# Minibinder design review: Mos1 transposase HTH domain-containing protein

Target, Mos1 transposase HTH domain-containing protein from Pterygota: MERTLEQRYAIKFCIKLQKTAKETFDLLTQAFKDDCLSYSKVKKWHKSFKEGREEVADEARSGRPSTSRTDDKVTRVRDLLNKDRRMSVRLMSEQLNLPKTDVHRIVSEDLAM

Starting binder: SEEARRKFERIQEILLEAMLQLLRADSARSINRVGREVYRELVRNGAISEDEMRPPKPEGSRREAFIRAMEFLDRVIDRQTEELAAAEAEEQ

Here is the predicted structure of the unmutated complex.
């Protein structure tokens, strides 16, 4: 699990270089060999970043106090729910330009709902 | 648009190789060396100018140096992507 964070940075960057998940995995294998994330994990991260996840570290689970973007996402979701408690994850995702999975995670894990 | 796209692809190749070198680097010193080499290559290829961007600062732990170097590459690709999009829009 050493250097897992660095591989996440690489996956995010590969998307900007227009690489597929398979191409990204091949590049990571070239660099990390036996220490490379599994293809399944590479695909998960690739999809998450492609869908709009910005943060490389785990937001609530990392224990990091410093990711201002993560706090901003939680605040934006909370503010929307305070204005309209019936708003769906899909509508919040569209309005905030955040992945549905991130919105769902924020509601269930960060806002304890 | 063809010339702009070929330049963009050349810059992408430089950035990809830089990322791979950063991933293999074992120390802050090695990461900072890669950052300086990439900066010079990007200036040589017209991707950035010395007045607008600086190489990543050579400070901190290996992890901090890696993050700063990747954030530098990220800014470069974002800028190059915007420049390509602007060039293609003007052709219409």
């Amino acid at each position: 699990m050493e250097r897992t964070l660095e591989q996440r940075y690489a996956i995010k960057f590969c998307i900007k270089l227009q690489k597929t998940a398979k191409e990204t995995f091949d590049l990571l294998t070239q660099a990390f060999k036996d220490d490379c994330l599994s293809y399944s994990k590479v695909k998960k991260w690739h999809k998450s970043f492609k869908e709009g996840r910005e943060e490389v570290a785990d937001e609530a689970r990392s224990g990091r106090p410093s990711t201002s973007r993560t706090d901003d996402k939680v605040t934006r979701v909370r503010d929307l729910l305070n204005k309209d408690r019936r708003m769906s994850v899909r509508l919040m995702s569209e309005q905030l330009n955040l992945p549905k999975t991130d919105v769902h995670r924020i509601v269930s894990e960060d806002l304890a709902m | 648009s063809e010339e702009a796209r070929r330049k963009f692809e050349r810059i992408q190749e430089i950035l990809l190789e830089a990322m791979l070198q950063l991933l293999r680097a074992d120390s802050a010193r090695s990461i900072n060396r890669v950052g300086r080499e990439v900066y010079r290559e990007l200036v040589r290829n017209g991707a950035i100018s010395e007045d607008e961007m600086r190489p990543p600062k050579p400070e901190g732990s290996r992890r901090e140096a890696f993050i700063r170097a990747m954030e530098f590459l990220d800014r470069v690709i974002d800028r190059q992507t915007e420049e390509l999009a602007a060039a293609e829009a003007e052709e219409q």

None of these binders has been made or assayed, so every structure and binding outcome here is a computed prediction.

## Helix 1 and helix 3 contacts

The first candidate carries Q12N, L16M and L22W in binder helix 1. Q12 rests against target L17, L16 against target L17 and L27, and L22 has no regular partner. This variant is predicted to bind worse, so the starting binder remains the template. N12 and M16 keep the old contacts, M16 also reaches target K19, and W22 stays unengaged. The contacts do not explain the loss.

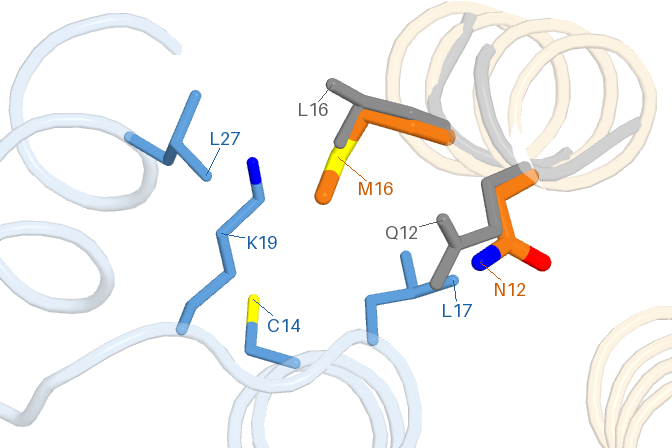
L16M and Q12N near target L17, K19 and L27, with old side chains in gray (overlaid on the new pose), new ones in orange and target residues in blue. Throughout, dashed lines are the polar contacts of just the one model drawn; only those that persist from model to model count as bonds in the text.

Next come G60R in a binder loop and I67L and D74S in helix 3. G60 is free of the target, I67 touches target Y9, and D74 forms a salt bridge with target K16. With these mutations the complex is predicted to form more readily, and all three enter the template. R60 finds no partner, L67 stays on Y9, and binder M70 loses Y9. S74 still touches K16, while binder D78 keeps its own salt bridge to that lysine. One acid may be enough there, though no mutation can be credited alone.

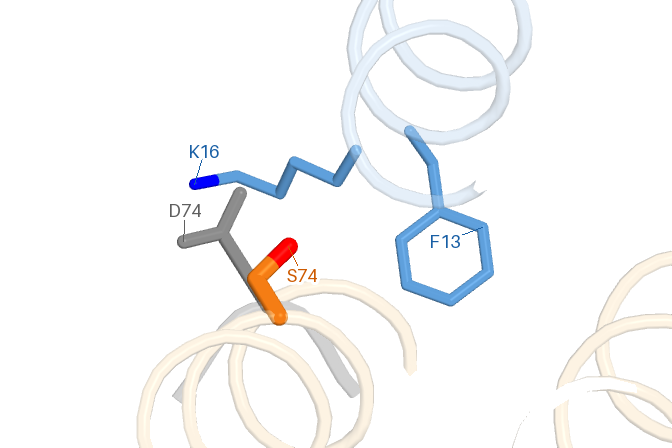
D74S beside target F13 and K16.

L23W and R24M in helix 1 are paired with the reversion L67I. L23 sits among target A10, A31 and F32, R24 touches target A31, and L67 touches target Y9. For this set, predicted binding is lower. M24 and I67 keep their partners and W23 adds target C14, L27 and L28, but the pose shifts. Binder M19 loses target A10, binder F66 loses Y9, and binder Q12 loses the template's hydrogen bond to the target L17 backbone. Tryptophan may be too bulky for this hydrophobic site.

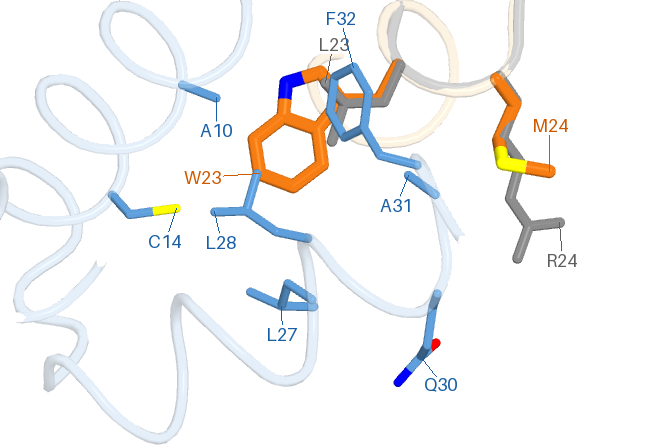
L23W and R24M among target A10, C14, L27, L28, A31 and F32, with the old binder overlaid on the new pose.

The following candidate combines L15Y, S74A and D78E. In helix 1, L15 lies against target F13; in helix 3, S74 touches target K16 and D78 pairs with its charge. Incorporating these mutations is expected to reduce affinity sharply. A74 and E78 preserve the K16 interactions, but Y15 leaves F13 for target L17, and binder Q12 loses its hold on L17. The larger ring plausibly crowds out its neighbor.

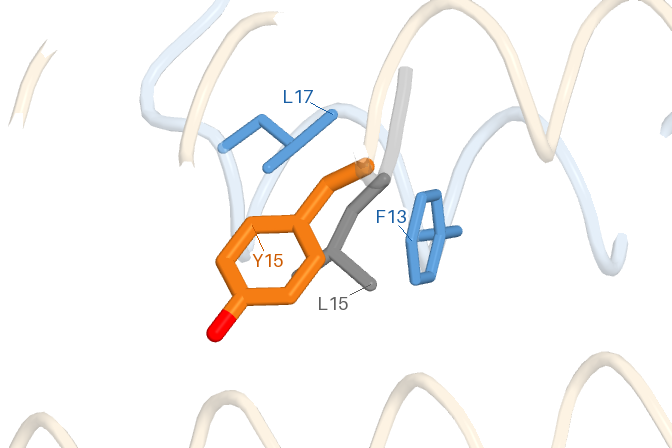
L15Y next to target F13 and L17.

Q12Y, R63F and D78Q come together. Q12 touches target L17 and hydrogen-bonds to its backbone, R63 in helix 3 grazes target E2 and L5, and D78 pairs with target K16. My read of the prediction is a loss in affinity. Y12 keeps both L17 interactions and adds a hydrogen bond to target K19, while F63 settles against target E2, L5 and E6. However, Q78 cannot form the salt bridge, and binder L15 leaves target F13. Those losses may outweigh the gains at the edges.

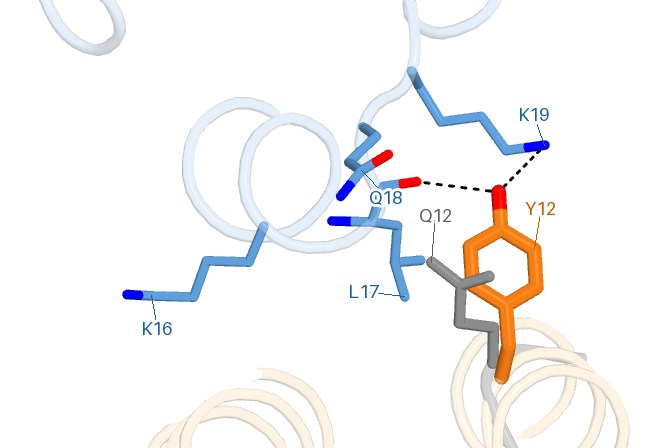
Q12Y near target K16, L17, Q18 and K19.

## The face around target Y9, F13 and L17

M19R, L67F and M70V alter both binding helices. M19 nestles among target A10, F13 and C14, L67 touches target Y9, and M70 touches F13. This variant is predicted to bind much worse. It cannot be placed reliably on the target, so its contacts are unknown. Burying arginine's charge in a nonpolar patch is a likely cause, although the other mutations may contribute.

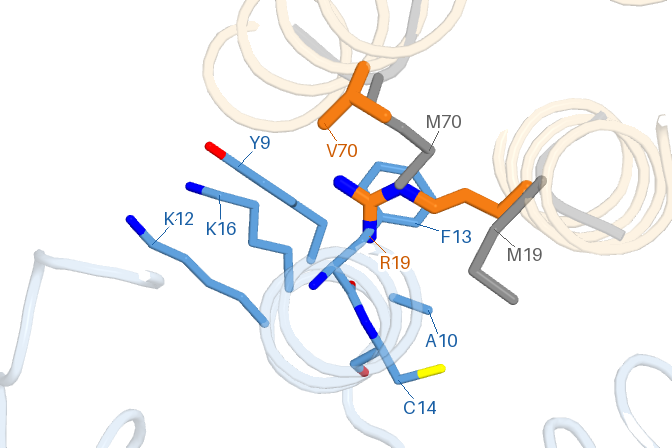
M19R and M70V near target Y9, A10, F13 and C14, with the variant overlaid on the template's pose.

Another candidate brings R5M, F66Y and D78Y. R5 in helix 1 has no regular partner, F66 in helix 3 lies against target E6 and Y9, and D78 pairs with target K16. With these mutations the complex is expected to form far less readily. Y66 hydrogen-bonds to the E6 backbone but leaves Y9, neither M5 nor Y78 engages the target, and binder Q12 loses its hydrogen bond. The new bond seems a poor exchange for a ring contact and a salt bridge.

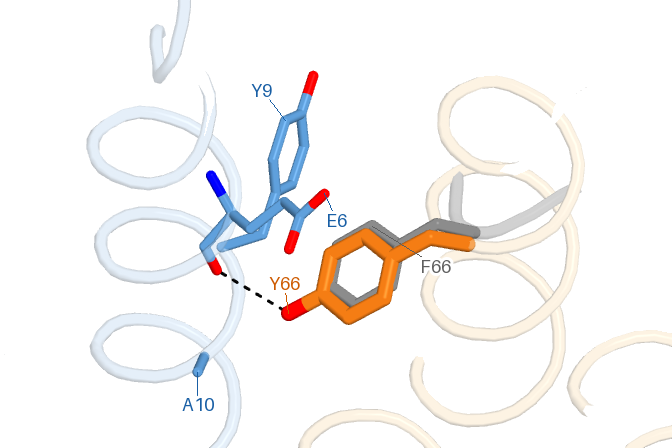
F66Y beside target E6, Y9 and A10.

R62D, F66L and I77V all fall in helix 3. R62 forms a salt bridge with target E6, F66 touches target E6 and Y9, and I77 spans target F13, K16 and L17. Predicted binding is lower for this combination. D62, now charged like E6, loses that partner. The smaller L66 and V77 give up Y9 and L17 respectively, while binder L15 leaves F13 and binder Q12 loses its hydrogen bond. Both lost charge pairing and thinner packing could be responsible.

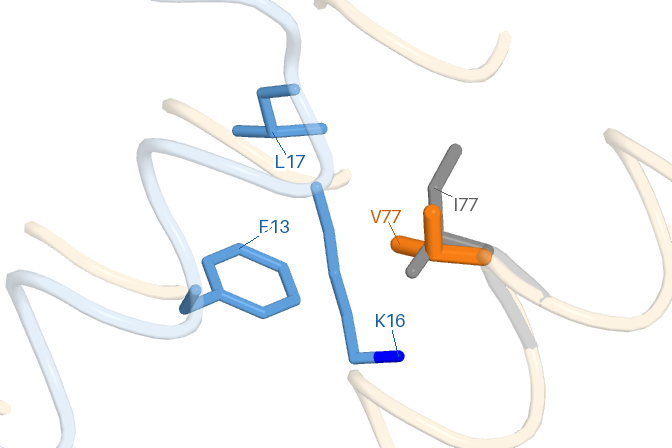
I77V against target F13, K16 and L17, with the old binder overlaid on the new pose.

The next set is L20A, R24L and I77L. In helix 1, L20 touches target L27 and R24 touches target A31, while I77 spans target F13, K16 and L17. Incorporating these is predicted to reduce affinity. L24 and L77 keep the same partners, but A20 lets go of L27, and binder Q12 again loses its hydrogen bond. Alanine is probably too short to cover L27 from here.

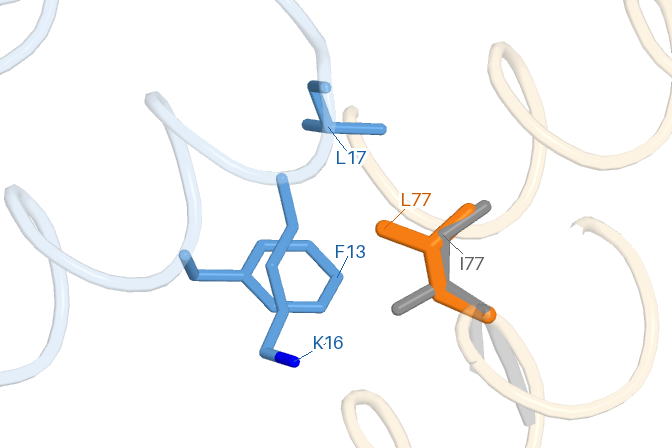
I77L against target F13, K16 and L17, with the old binder overlaid on the new pose.

L16D arrives with L67V and I77V. L16 touches target L17 and L27, L67 touches target Y9, and I77 meets target F13, K16 and L17. The prediction points to a large loss in affinity. Both valines keep their partners this time. D16 trades its hydrophobic contacts for a salt bridge with target K19, and binder L15 leaves F13. A carboxylate beside two target leucines may cost more to strip of water than the salt bridge repays.

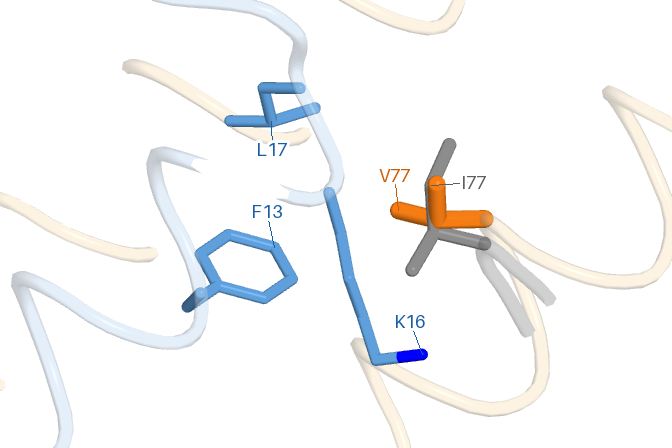
I77V facing target F13, K16 and L17.

## The edges near target Q18, A31 and M1

Q12K and L16A are combined with the loop mutation E59Q. Q12 touches target L17 and bonds to its backbone, L16 touches target L17 and L27, and E59 has no regular partner. This variant is predicted to bind better and becomes the template. K12 stays on L17 but hydrogen-bonds to target Q18 instead, A16 only brushes L17, and Q59 remains free. Binder L15, M19 and L20 gain target L17, L27 and Q30 respectively. A small, neutral residue at binder position 16 may let helix 1 settle closer, which neither methionine nor aspartate would offer.

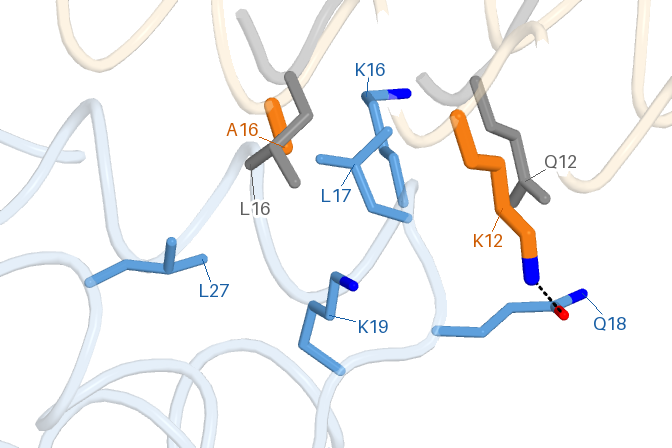
Q12K and L16A near target L17, Q18, K19 and L27.

K12P, L23M and T81I follow. K12 engages target L17 and Q18, and T81 in helix 3 grazes target K16. L23 touches target E6, A10, A31 and F32, and its backbone hydrogen-bonds to target R3. With these mutations the complex is predicted to form far less readily. P12 loses Q18 and only skims L17, M23 swaps E6 for target L28, and I81 still grazes K16. Binder L20 loses target Q30, and binder R63 and F66 lose the template's contacts with target M1. Proline, which lacks a backbone NH, probably distorts helix 1.

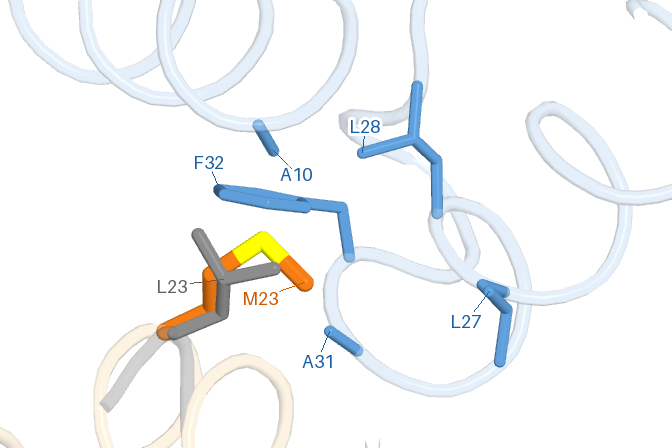
L23M among target A10, L27, L28, A31 and F32, with the old binder overlaid on the new pose.

Next are L20K, L67I and D78P. L20 touches target L27 and Q30, L67 touches target M1 and Y9, and D78 pairs with target K16. For these, predicted binding is much lower. K20 keeps only L27, I67 keeps only Y9, and binder R63 and F66 also lose M1. P78 gives up the salt bridge and may bend helix 3 as well.

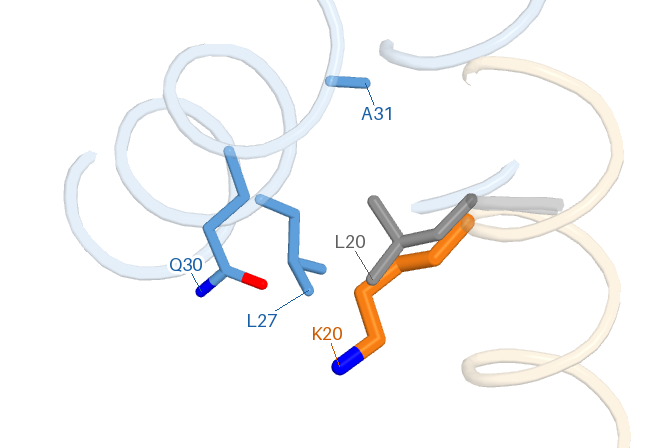
L20K near target L27, Q30 and A31.

R24K, F66Y and L67K form another candidate. R24 touches target A31, F66 touches target M1, E6 and Y9, and L67 touches M1 and Y9. Incorporating them is expected to reduce affinity. K24 keeps A31, and Y66 bonds to the E6 backbone while holding Y9, but neither Y66 nor K67 retains M1. K67 only grazes Y9, and binder L23 loses E6. Lysine seems a poor cover for this nonpolar surface.

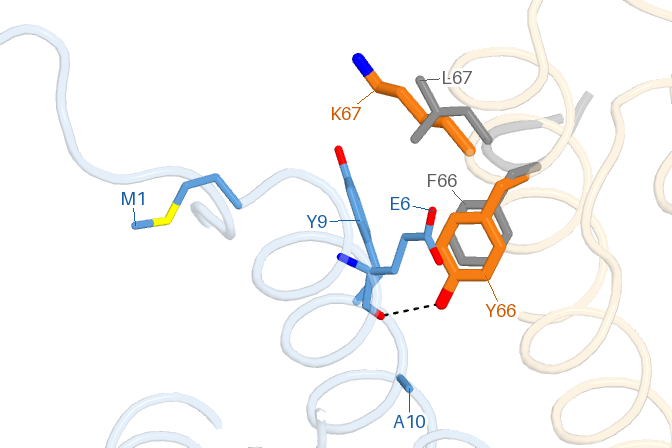
F66Y and L67K near target M1, E6, Y9 and A10.

F66Y is also tried with R5L and L67I. R5 has no regular partner, F66 and L67 share target M1 and Y9, and F66 also touches target E6. I read the prediction as a loss in affinity. L5 stays free, Y66 again bonds to the E6 backbone, and Y66 and I67 both keep Y9. Binder positions 63, 66 and 67 all lose M1, which may account for the decline.

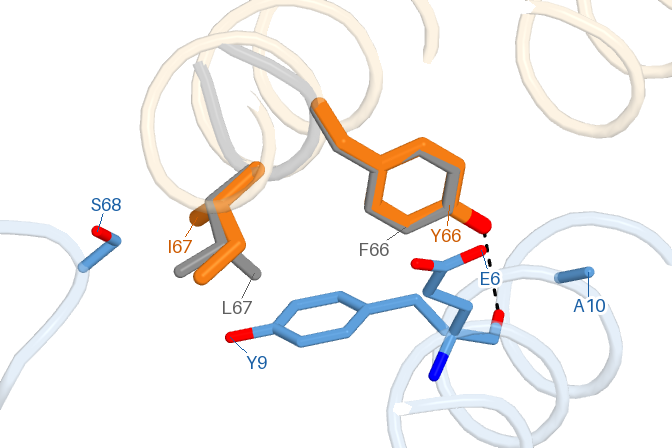
F66Y and L67I near target E6, Y9 and A10, with the old binder overlaid on the new pose.

K12A, L22I and R24M all lie in helix 1. K12 touches target L17 and bonds to target Q18, L22 has no regular partner, and R24 touches target A31. This variant is predicted to bind better, and its mutations are carried forward. A12 keeps L17, I22 stays free, and M24 keeps A31. Binder R5 takes over hydrogen bonding to Q18, while binder L23 loses target E6. Methionine may suit the nonpolar A31, but R24M also appeared in a losing candidate with L23W, so the source of the gain is uncertain.

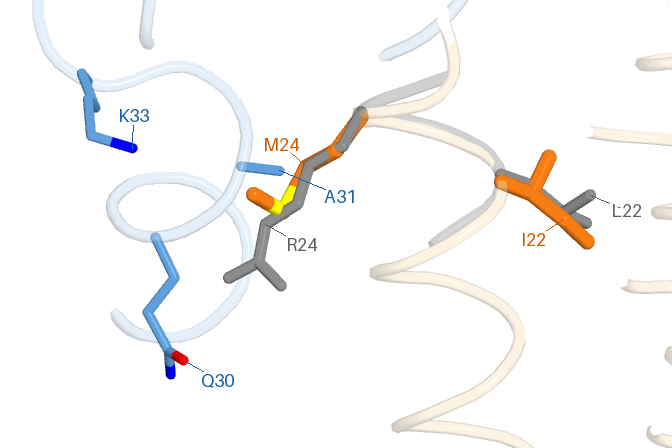
R24M and L22I near target Q30, A31 and K33.

## The complete interface

That last candidate is the best overall, with a confidently modelled interface and much better predicted binding than the start. It carries Q12A, L16A, L22I, R24M, E59Q, G60R, I67L and D74S.

Final binder: SEEARRKFERIAEILAEAMLQILMADSARSINRVGREVYRELVRNGAISEDEMRPPKPQRSRREAFLRAMEFLSRVIDRQTEELAAAEAEEQ

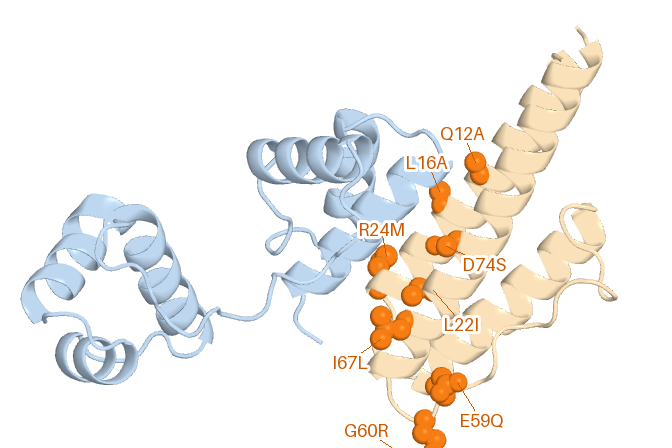
The whole final complex, with the target in pale blue, the binder in pale orange and side chains that differ from the start as orange spheres.

The predictions favor a hydrophobic center built around target F13, covered by binder L15, M19, M70, L73 and I77. Binder L20 covers target L27, L23 fits among target A10, A31 and F32, and F66 and L67 cover target M1 and Y9. Medium-sized nonpolar side chains suit these sites, with phenylalanine at 66, while alanine suffices at binder positions 12 and 16.

Around that center, the favored design pairs binder R62 with target E6, D78 with target K16 and E13 with target K19, and binder R5 hydrogen-bonds to target Q18. Every candidate that replaces D78, F66 or L67 is predicted to bind worse, although mutations always come in groups and individual effects remain inferences.

The predictions argue against helix prolines, charges at binder positions 16, 19, 20 and 67, large rings at 15 and 23, and trimming L20 or I77. They favor keeping the hydrophobic center intact over adding a hydrogen bond or salt bridge at its expense.